Target, the bacterial peptidase M15: MKPRFGEHFLCEEFACPCCGVALMDRDFMIALNRLRALAGRPIWVNSGFRCFNHNYAIGGAPGSQHMAGRAADIIIVGLTLNEMVELAEQVDAFRDGGIGVYPKKGFIHVDSRGRRARWKE

Starting binder, a nanobody numbered sequentially along its chain: QVQLQESGGGLVQAGGSLRLSCAASGSDSTLLNAGWYRQAPGKQRELVAHSNTDGRTLYADSVKGRFTISRDNAKNTVYLQMNSLKPEDTAVYYCNAVLMDVGNLVTEYWGQGTQVTVSS

In silico complex, binder last:
Amino acid sequence: MKPRFGEHFLCEEFACPCCGVALMDRDFMIALNRLRALAGRPIWVNSGFRCFNHNYAIGGAPGSQHMAGRAADIIIVGLTLNEMVELAEQVDAFRDGGIGVYPKKGFIHVDSRGRRARWKE
Amino acid sequence: QVQLQESGGGLVQAGGSLRLSCAASGSDSTLLNAGWYRQAPGKQRELVAHSNTDGRTLYADSVKGRFTISRDNAKNTVYLQMNSLKPEDTAVYYCNAVLMDVGNLVTEYWGQGTQVTVSS
């Protein structure tokens, strides 16, 4: 039986590809599980926890919420990118946190940084 | 309409190799995530290998070091190189792909499956 973060996510889905560590913040994972419940459809986790070395190697921001386990890059199946953002806005932690849209890569970023941030790359 | 076409399955002796291919056809869609799952008789479908839009891969523990997932984004095609095959690898292998169309709609597709049989 593989370990899980709540009902819908395996811990390994969030593992840093560099080191295999998946240190996700508990409150962030509660919020992400709520988003999954609101969506009623599969969510792919393209990136979860990032260790310092991996974050640096991919050009991530020095204060990336991924390094604190408070962020994920996700795809919600069956939705447009704008619809993914609209659902994320309904989850308090993401509404009051960061949401980024990555049209070329086909995913959105959600985080629980504790202050509202919006961007498109 | 997007369709996934799997190929490369068949019968092989233990220790042998097979290469599975899965091509997505039918649109200007962009391949985002893709992977391979397998299902043996009487068992639940399990993830074998996965590749995401950023090139991150994930493998089932039972296939690490023996199987390699790869992709050709220009052809919207994903591959599974299967080396050092064991009888325990016998299963129907299913391609799974997530594609984004020109309207940014993201849709998940499944192939119909290809049989891999590894004899002793």
């Amino acid at each position: 039986m593989k370990p899980r973060f709540g009902e819908h996510f395996l811990c390994e889905e969030f593992a840093c590809p560099c080191c295999g560590v998946a240190l996700m913040d508990r409150d962030f994972m509660i919020a992400l599980n709520r988003l999954r419940a609101l969506a009623g459809r599969p969510i792919w986790v393209n990136s979860g926890f990032r260790c310092f070395n991996h974050n640096y190697a991919i050009g991530g921001a020095p204060g990336s919420q991924h390094m604190a386990g408070r962020a994920a890059d996700i795809i919600i199946v069956g939705l447009t990118l704008n619809e993914m953002v609209e659902l994320a806005e309904q989850v308090d932690a993401f509404r009051d946190g960061g949401i980024g849209v990555y049209p070329k890569k086909g995913f959105i970023h959600v985080d629980s940084r504790g202050r509202r941030a919006r961007w498109k790359e | 309409q997007v369709q996934l076409q799997e190929s490369g399955g068949g019968l092989v002796q233990a220790g042998g190799s097979l290469r599975l291919s899965c091509a997505a056809s039918g649109s200007d869609s962009t391949l985002l995530n893709a992977g391979w799952y397998r299902q043996a008789p009487g068992k639940q479908r399990e993830l074998v290998a996965h590749s995401n839009t950023d090139g991150r891969t994930l493998y089932a523990d039972s296939v690490k070091g023996r199987f390699t997932i790869s992709r050709d984004n220009a052809k919207n095609t994903v591959y599974l190189q299967m080396n050092s095959l064991k009888p325990e690898d016998t299963a129907v292998y299913y391609c799974n792909a997530v594609l984004m169309d020109v309207g940014n709609l993201v849709t998940e597709y499944w192939g119909q499956g290809t049989q891999v049989t590894v004899s002793s």

The site spanned the target's strand residues Trp44, Asn46, Asp73, Ile75 and Phe107, flanked by loops around Pro17, Val77 to Thr80, and Lys105. The nanobody's CDR2 lay near Asn46, while CDR3 ran along the loop leading to Leu81. All structures and binding outcomes here were predicted computationally, and none was measured. Each variant was built on and compared with the template, the best design up to that point.

The first variant changed asparagine 52 to threonine in CDR2 and methionine 100 to asparagine in CDR3. Asn52 had hydrogen-bonded to the backbone of the target's Asn46, and Met100 had rested on its Gly106. Predicted affinity decreased sharply. Thr52 touched Asn46 without the bond, Asn100 bonded to the backbone of the target's Pro103, and the binder's Thr53 and Asp54 lost their hold on the target's Lys105. The shorter threonine may have seated CDR2 poorly, although either edit could have been responsible.

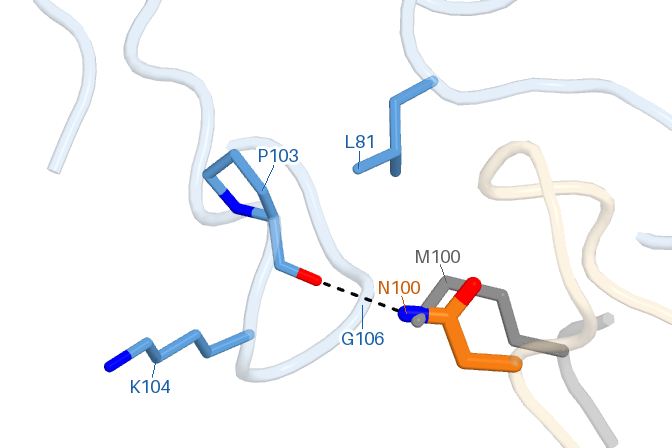
Methionine 100 to asparagine near the target's Leu81, Pro103 and Gly106, with the old side chain gray, the new one orange and target residues blue. Only one of the repeated predictions is pictured each time, with dashes for its possible hydrogen bonds; the description keeps to bonds found in a majority of the models.

Leucine 105 to isoleucine was paired with threonine 107 to glycine in CDR3. Leu105 had lain against the target's Leu79 and Thr80, while Thr107 only grazed its Val77. This variant ranked far worse. Ile105 hardly reached the target loop, and the binder's Asn104 came away from the target's Leu81. Branching next to the backbone may have spoiled the fit, or glycine may have loosened CDR3.

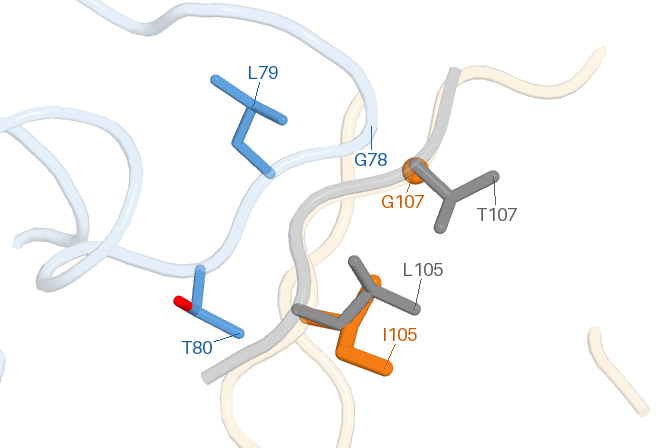
Leucine 105 to isoleucine and threonine 107 to glycine, with the target's Gly78, Leu79 and Thr80.

In CDR2, arginine 56 went to phenylalanine and leucine 58 to lysine. Arg56 had touched the target's Pro17 and bonded to its backbone at Glu13, Ala15, Val45 and Asn46; Leu58 had only brushed its Glu12. The pair was predicted to improve binding and became the template. Phe56 settled against the target's Pro17, His54 and Ile58, and Lys58 formed a salt bridge with Glu12. Either the aromatic packing or the new charge pair could have outweighed the lost bonds.

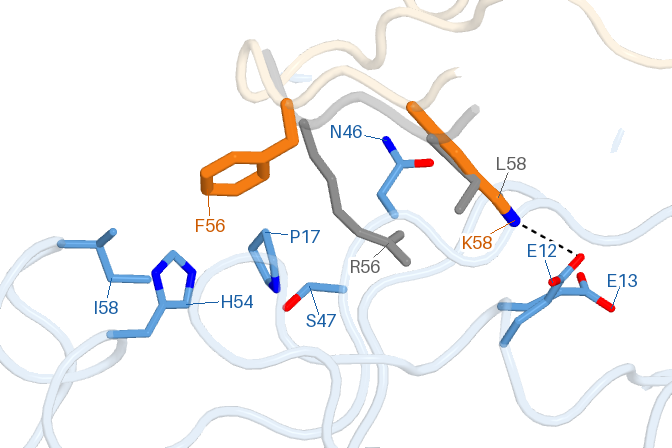
Arginine 56 to phenylalanine and leucine 58 to lysine, with the target's Glu12, Pro17, His54 and Ile58.

Another variant took asparagine 33 to tryptophan in CDR1 and asparagine 52 to histidine. Both asparagines had hydrogen-bonded to the target's Asn46. It was far inferior by the score. Trp33 covered the target's Trp44, Val45 and Asn46, and His52 touched Asn46, but both bonds were gone, as was the one from the binder's Thr53 to the target's Lys105. Bulky rings apparently made poor substitutes for small amides at this polar spot.

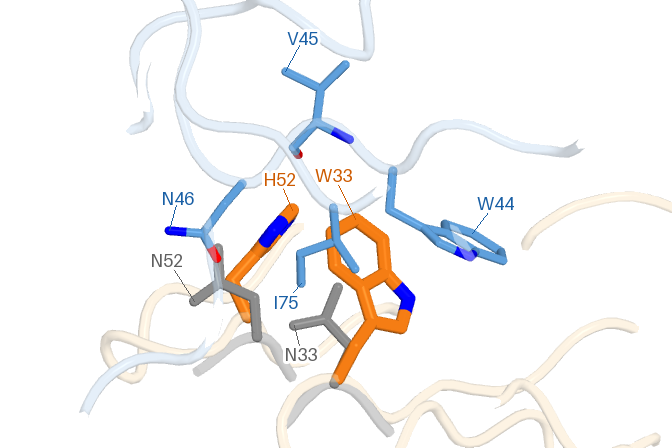
Asparagine 33 to tryptophan and asparagine 52 to histidine, with the target's Trp44, Val45 and Asn46.

Asparagine 104 to glycine altered a CDR3 residue that lay against the target's Leu81 and shared a main-chain hydrogen bond with it. The edit was predicted to be neutral, and the template stayed. Gly104 lost the bond and only skimmed the target, suggesting that this contact contributed little by itself.

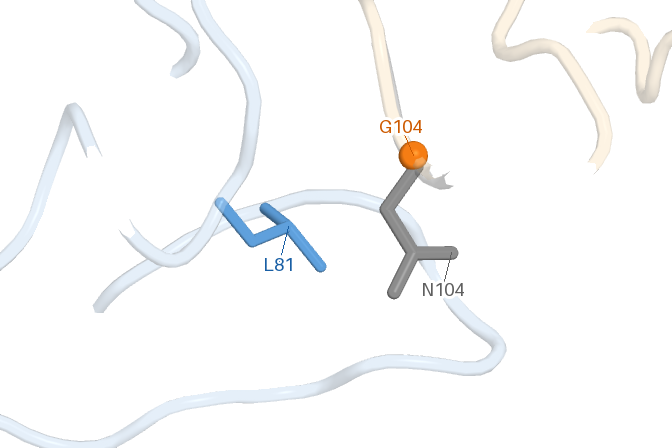
Asparagine 104 to glycine, beside the target's Leu81.

Threonine 53 to isoleucine removed a CDR2 hydroxyl. Thr53 had bonded to the backbone of the target's Lys105 and touched both that residue and Phe107. Predicted affinity was essentially unchanged, and the edit was not kept. Ile53 retained the packing without the bond, so nonpolar contact seemed sufficient here.

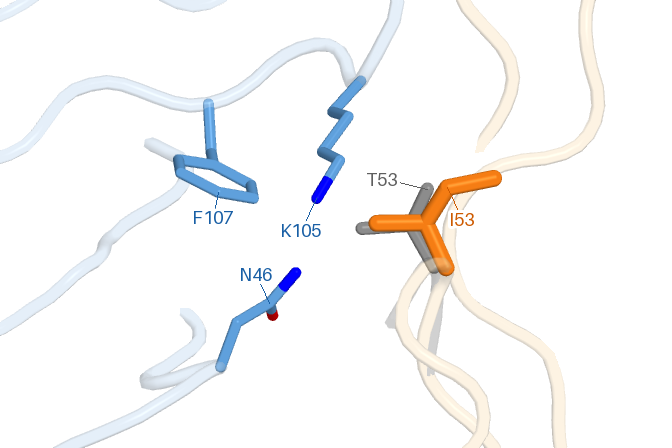
Threonine 53 to isoleucine, with the target's Asn46, Lys105 and Phe107.

Phenylalanine 56 to leucine came with leucine 105 to proline. Phe56 had contacted the target's Pro17, His54 and Ile58, and Leu105 its Leu79 and Thr80. Together the edits were predicted to impair binding. Leu56 reached only Pro17. Pro105 still met the target loop, but the binder's Asn104 and Glu108 lost their contacts with the target's Leu81 and Val77. Proline's constrained backbone may have reshaped CDR3, with the smaller residue at 56 another possible cost.

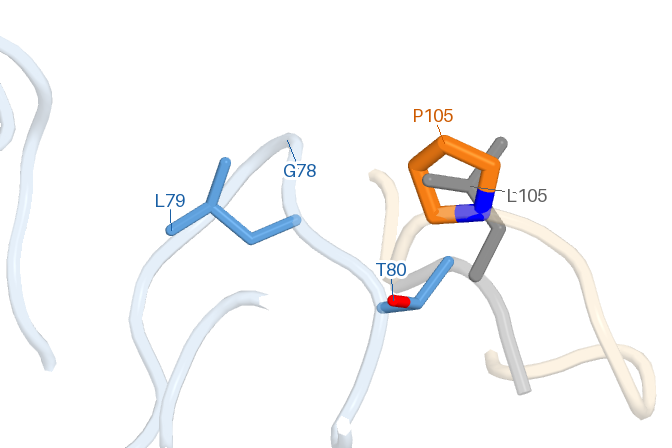
Leucine 105 to proline, with the target's Gly78, Leu79 and Thr80.

Phenylalanine 56 to arginine restored the starting residue, alongside valine 98 to leucine in CDR3. Phe56 had occupied the patch around the target's Pro17, and Val98 had touched its Trp44. This variant ranked better and became the template. Arg56 bonded to the target backbone at Ala15 and Asn46, while Leu98 extended from Trp44 to Ile75 and Val77, where the binder's Leu32 and Glu108 gave up contact. The longer leucine plausibly filled this hydrophobic patch better, though its effect was not separated from arginine's.

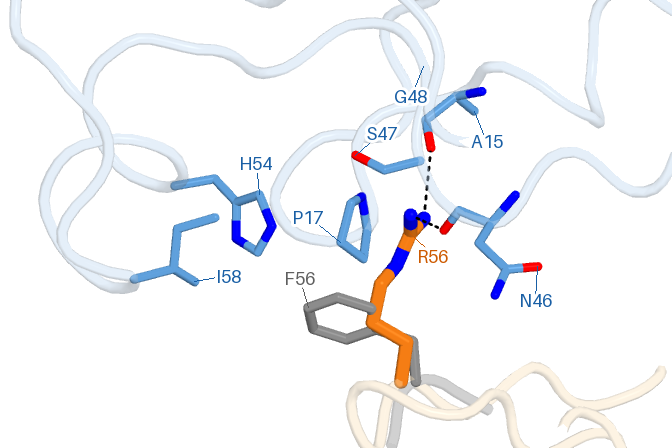
Phenylalanine 56 to arginine, with the target's Ala15, Pro17, Asn46 and His54.

Arginine 56 to asparagine was combined with leucine 105 to valine. Arg56 had bonded to the target's Ala15 and Asn46, and Leu105 now spanned its Gly78, Leu79 and Thr80. The combination was predicted to be strongly deleterious. Asn56 kept only the Pro17 contact, Val105 only Gly78, and the binder's Met100 and Asn104 both left the target's Leu81. Valine may have been too short to hold CDR3 against the loop, but this variant alone could not assign the loss.

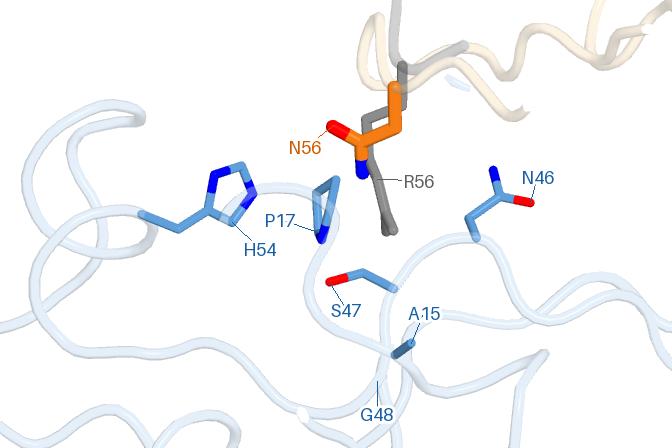
Arginine 56 to asparagine, with the target's Ala15, Pro17 and Asn46.

Arginine 56 to threonine and leucine 98 to valine shortened two side chains. Arg56 had its backbone bonds beside the target's Pro17, and Leu98 had covered the target's Trp44, Ile75 and Val77. Predicted affinity decreased. Thr56 touched only Pro17 and Val98 only Trp44, and the binder's Asp54 lost its salt bridge to the target's Lys105. The result was consistent with a preference for leucine at 98, without isolating it.

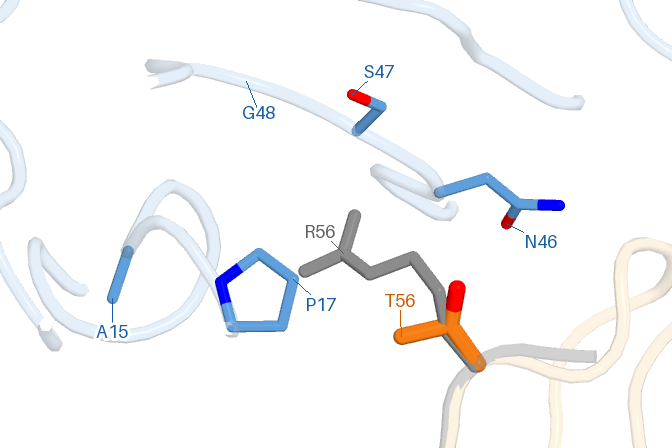
Arginine 56 to threonine, with the target's Ala15, Pro17 and Asn46.

Arginine 56 to lysine was tried with glutamate 108 to arginine in CDR3. Arg56 had engaged the target's Ala15, Pro17 and Asn46, whereas Glu108 sat at the fringe of its Trp44 and Val77. The variant ranked much worse. Lys56 kept the bond to Ala15 alone, and Arg108 scarcely touched Val77. The charge reversal may have mattered, but the contacts did not explain so large a drop.

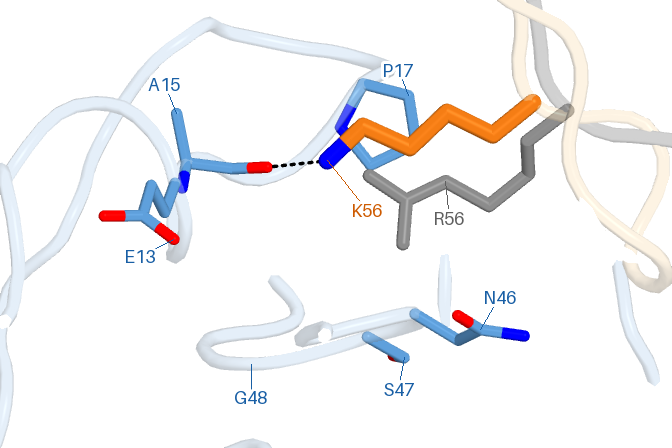
Arginine 56 to lysine, with the target's Ala15, Pro17 and Asn46.

Arginine 56 to histidine, made alone, replaced the side chain bonded to the target backbone at Ala15 and Asn46. It ranked about level with the template, which was retained. His56 made neither bond but lay against the target's Pro17 and His54. Either ring packing compensated, or the bonds had been worth little.

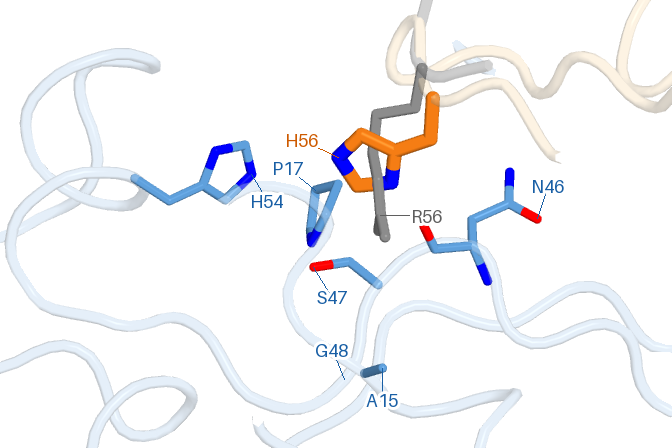
Arginine 56 to histidine, with the target's Ala15, Pro17, Asn46 and His54.

Leucine 98 to methionine accompanied leucine 105 to proline. Leu98 had contacted the target's Trp44, Ile75 and Val77, and Leu105 its Gly78 to Thr80. These edits were predicted to impair binding severely. Met98 reached only Trp44, and although Pro105 stayed on the loop, the binder's Asn104 again left the target's Leu81. Since glycine at 104 had been tolerated, that lost contact was probably a sign of a distorted CDR3, perhaps compounded by thinner packing at 98.

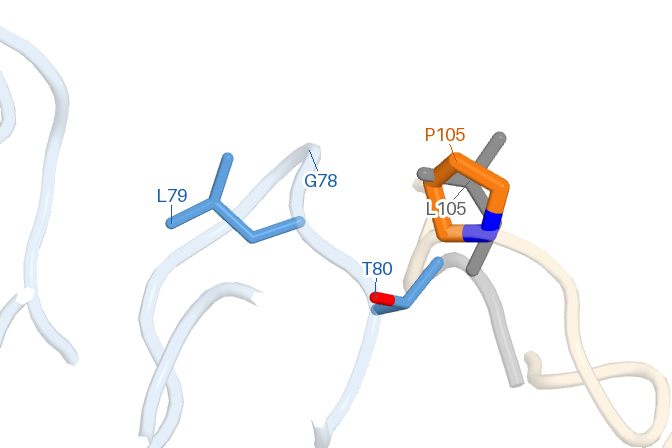
Leucine 105 to proline, shown against the target's Gly78 to Thr80.

Arginine 56 to asparagine was then made on its own, at the residue that touched the target's Pro17 and bonded to its Ala15 and Asn46. The edit was predicted to be neutral and was not carried forward. Asn56 kept just the Pro17 contact, so arginine's bonds appeared dispensable. This pointed to valine 105, alone or in combination, as the cause of the earlier paired variant's large drop.

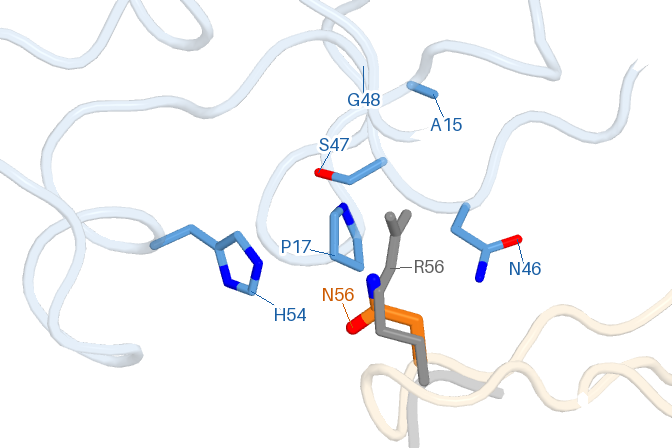
Arginine 56 to asparagine, near the target's Ala15, Pro17, Asn46 and His54.

Leucine 98 to valine and leucine 105 to valine trimmed the CDR3 residues that covered, respectively, the target's Trp44, Ile75 and Val77 and its Gly78 to Thr80. Predicted affinity decreased steeply. Val98 held only Trp44 and Val105 only Thr80, although the binder's Leu32 regained the target's Ile75. Both valines were probably too short for the surfaces the leucines had covered.

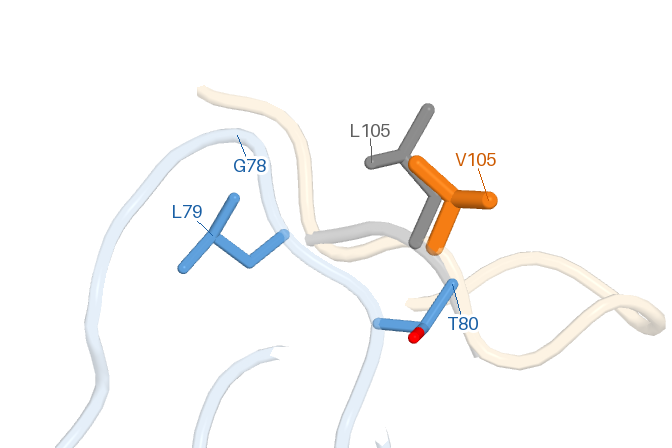
Leucine 105 to valine, with the target's Gly78, Leu79 and Thr80.

Aspartate 54 to leucine removed a charge from CDR2. Asp54 had formed a salt bridge with the target's Lys105 and touched its Phe107, but also sat near the like-charged Asp73. The variant was superior by the score and became the template. Leu54 nestled against the target's Asn46, Lys105 and Phe107, while the binder's Thr53 and Arg56 lost their bonds to Asn46. Relief of repulsion and added nonpolar contact likely outweighed the salt bridge.

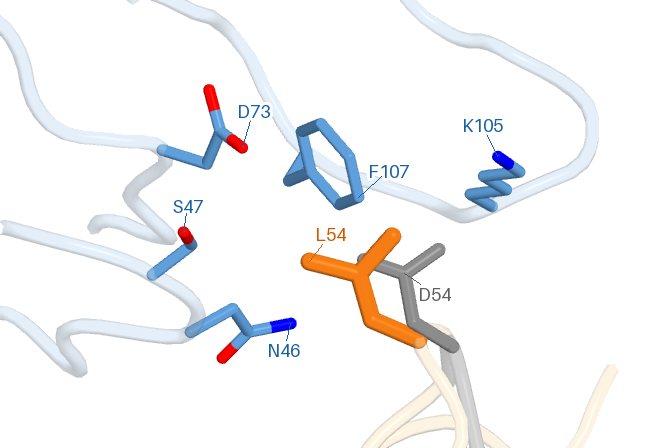
Aspartate 54 to leucine, with the target's Asn46, Asp73, Lys105 and Phe107.

Leucine 32 to isoleucine in CDR1 was joined by asparagine 52 to aspartate. Leu32 had rested on the target's Gly106, and Asn52 had bonded to the backbone of its Asn46. The pair was predicted to be highly deleterious. Ile32 kept its contact, but Asp52 lost the bond, and the binder's Asn33 left the target's Trp44, although Arg56 bonded to Asn46 again. Aspartate lacks asparagine's hydrogen-bond donor and adds a charge, making it the likelier cause, though it was not tested alone.

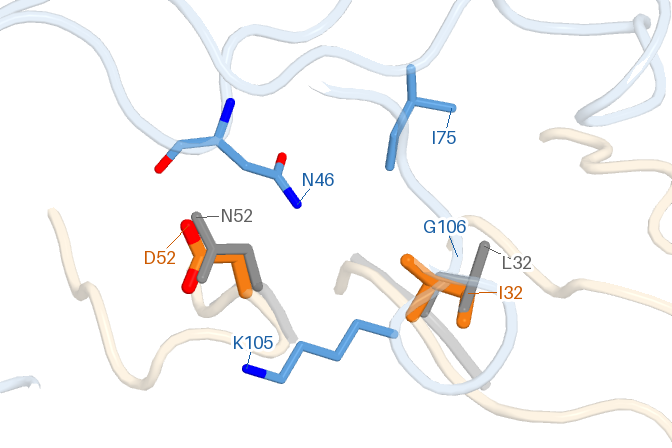
Leucine 32 to isoleucine and asparagine 52 to aspartate, with the target's Asn46, Lys105 and Gly106.

The best design carried aspartate 54 to leucine, leucine 58 to lysine and valine 98 to leucine. It ranked far better than the start, and its interface was predicted with confidence.

Final sequence: QVQLQESGGGLVQAGGSLRLSCAASGSDSTLLNAGWYRQAPGKQRELVAHSNTLGRTKYADSVKGRFTISRDNAKNTVYLQMNSLKPEDTAVYYCNALLMDVGNLVTEYWGQGTQVTVSS

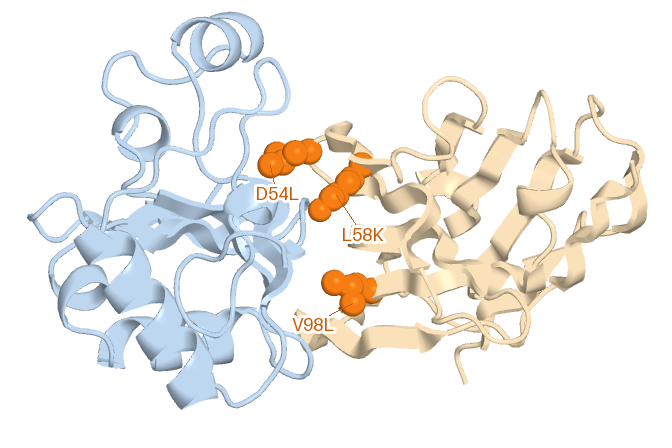
The final complex, with the target pale blue, the binder pale orange and side chains that differ from the start as orange spheres.

Against this target, the predictions favored a hydrophobic CDR3, with binder Leu98 across the target's Trp44, Ile75 and Val77, and Leu105 along its Gly78 to Thr80. The binder's Val106, never edited, contacted the target's Ile75 and Met84 and made main-chain bonds to Gly78 and Leu79. At the target's Asn46, the predictions favored the small amides of binder Asn33 and Asn52. Binder position 54 preferred leucine to an acid near the target's Asp73 and Phe107, the only gain traced to a single edit, and Lys58 supplied a plausible partner for the target's Glu12.

Binder positions 53 and 104 tolerated the substitutions tried, and 56 accepted histidine or asparagine, each still touching the target's Pro17. The predictions argued against isoleucine, valine or proline at 105, valine or methionine at 98, any tested replacement of Asn52, and arginine at 108, although all of these were seen only alongside another edit.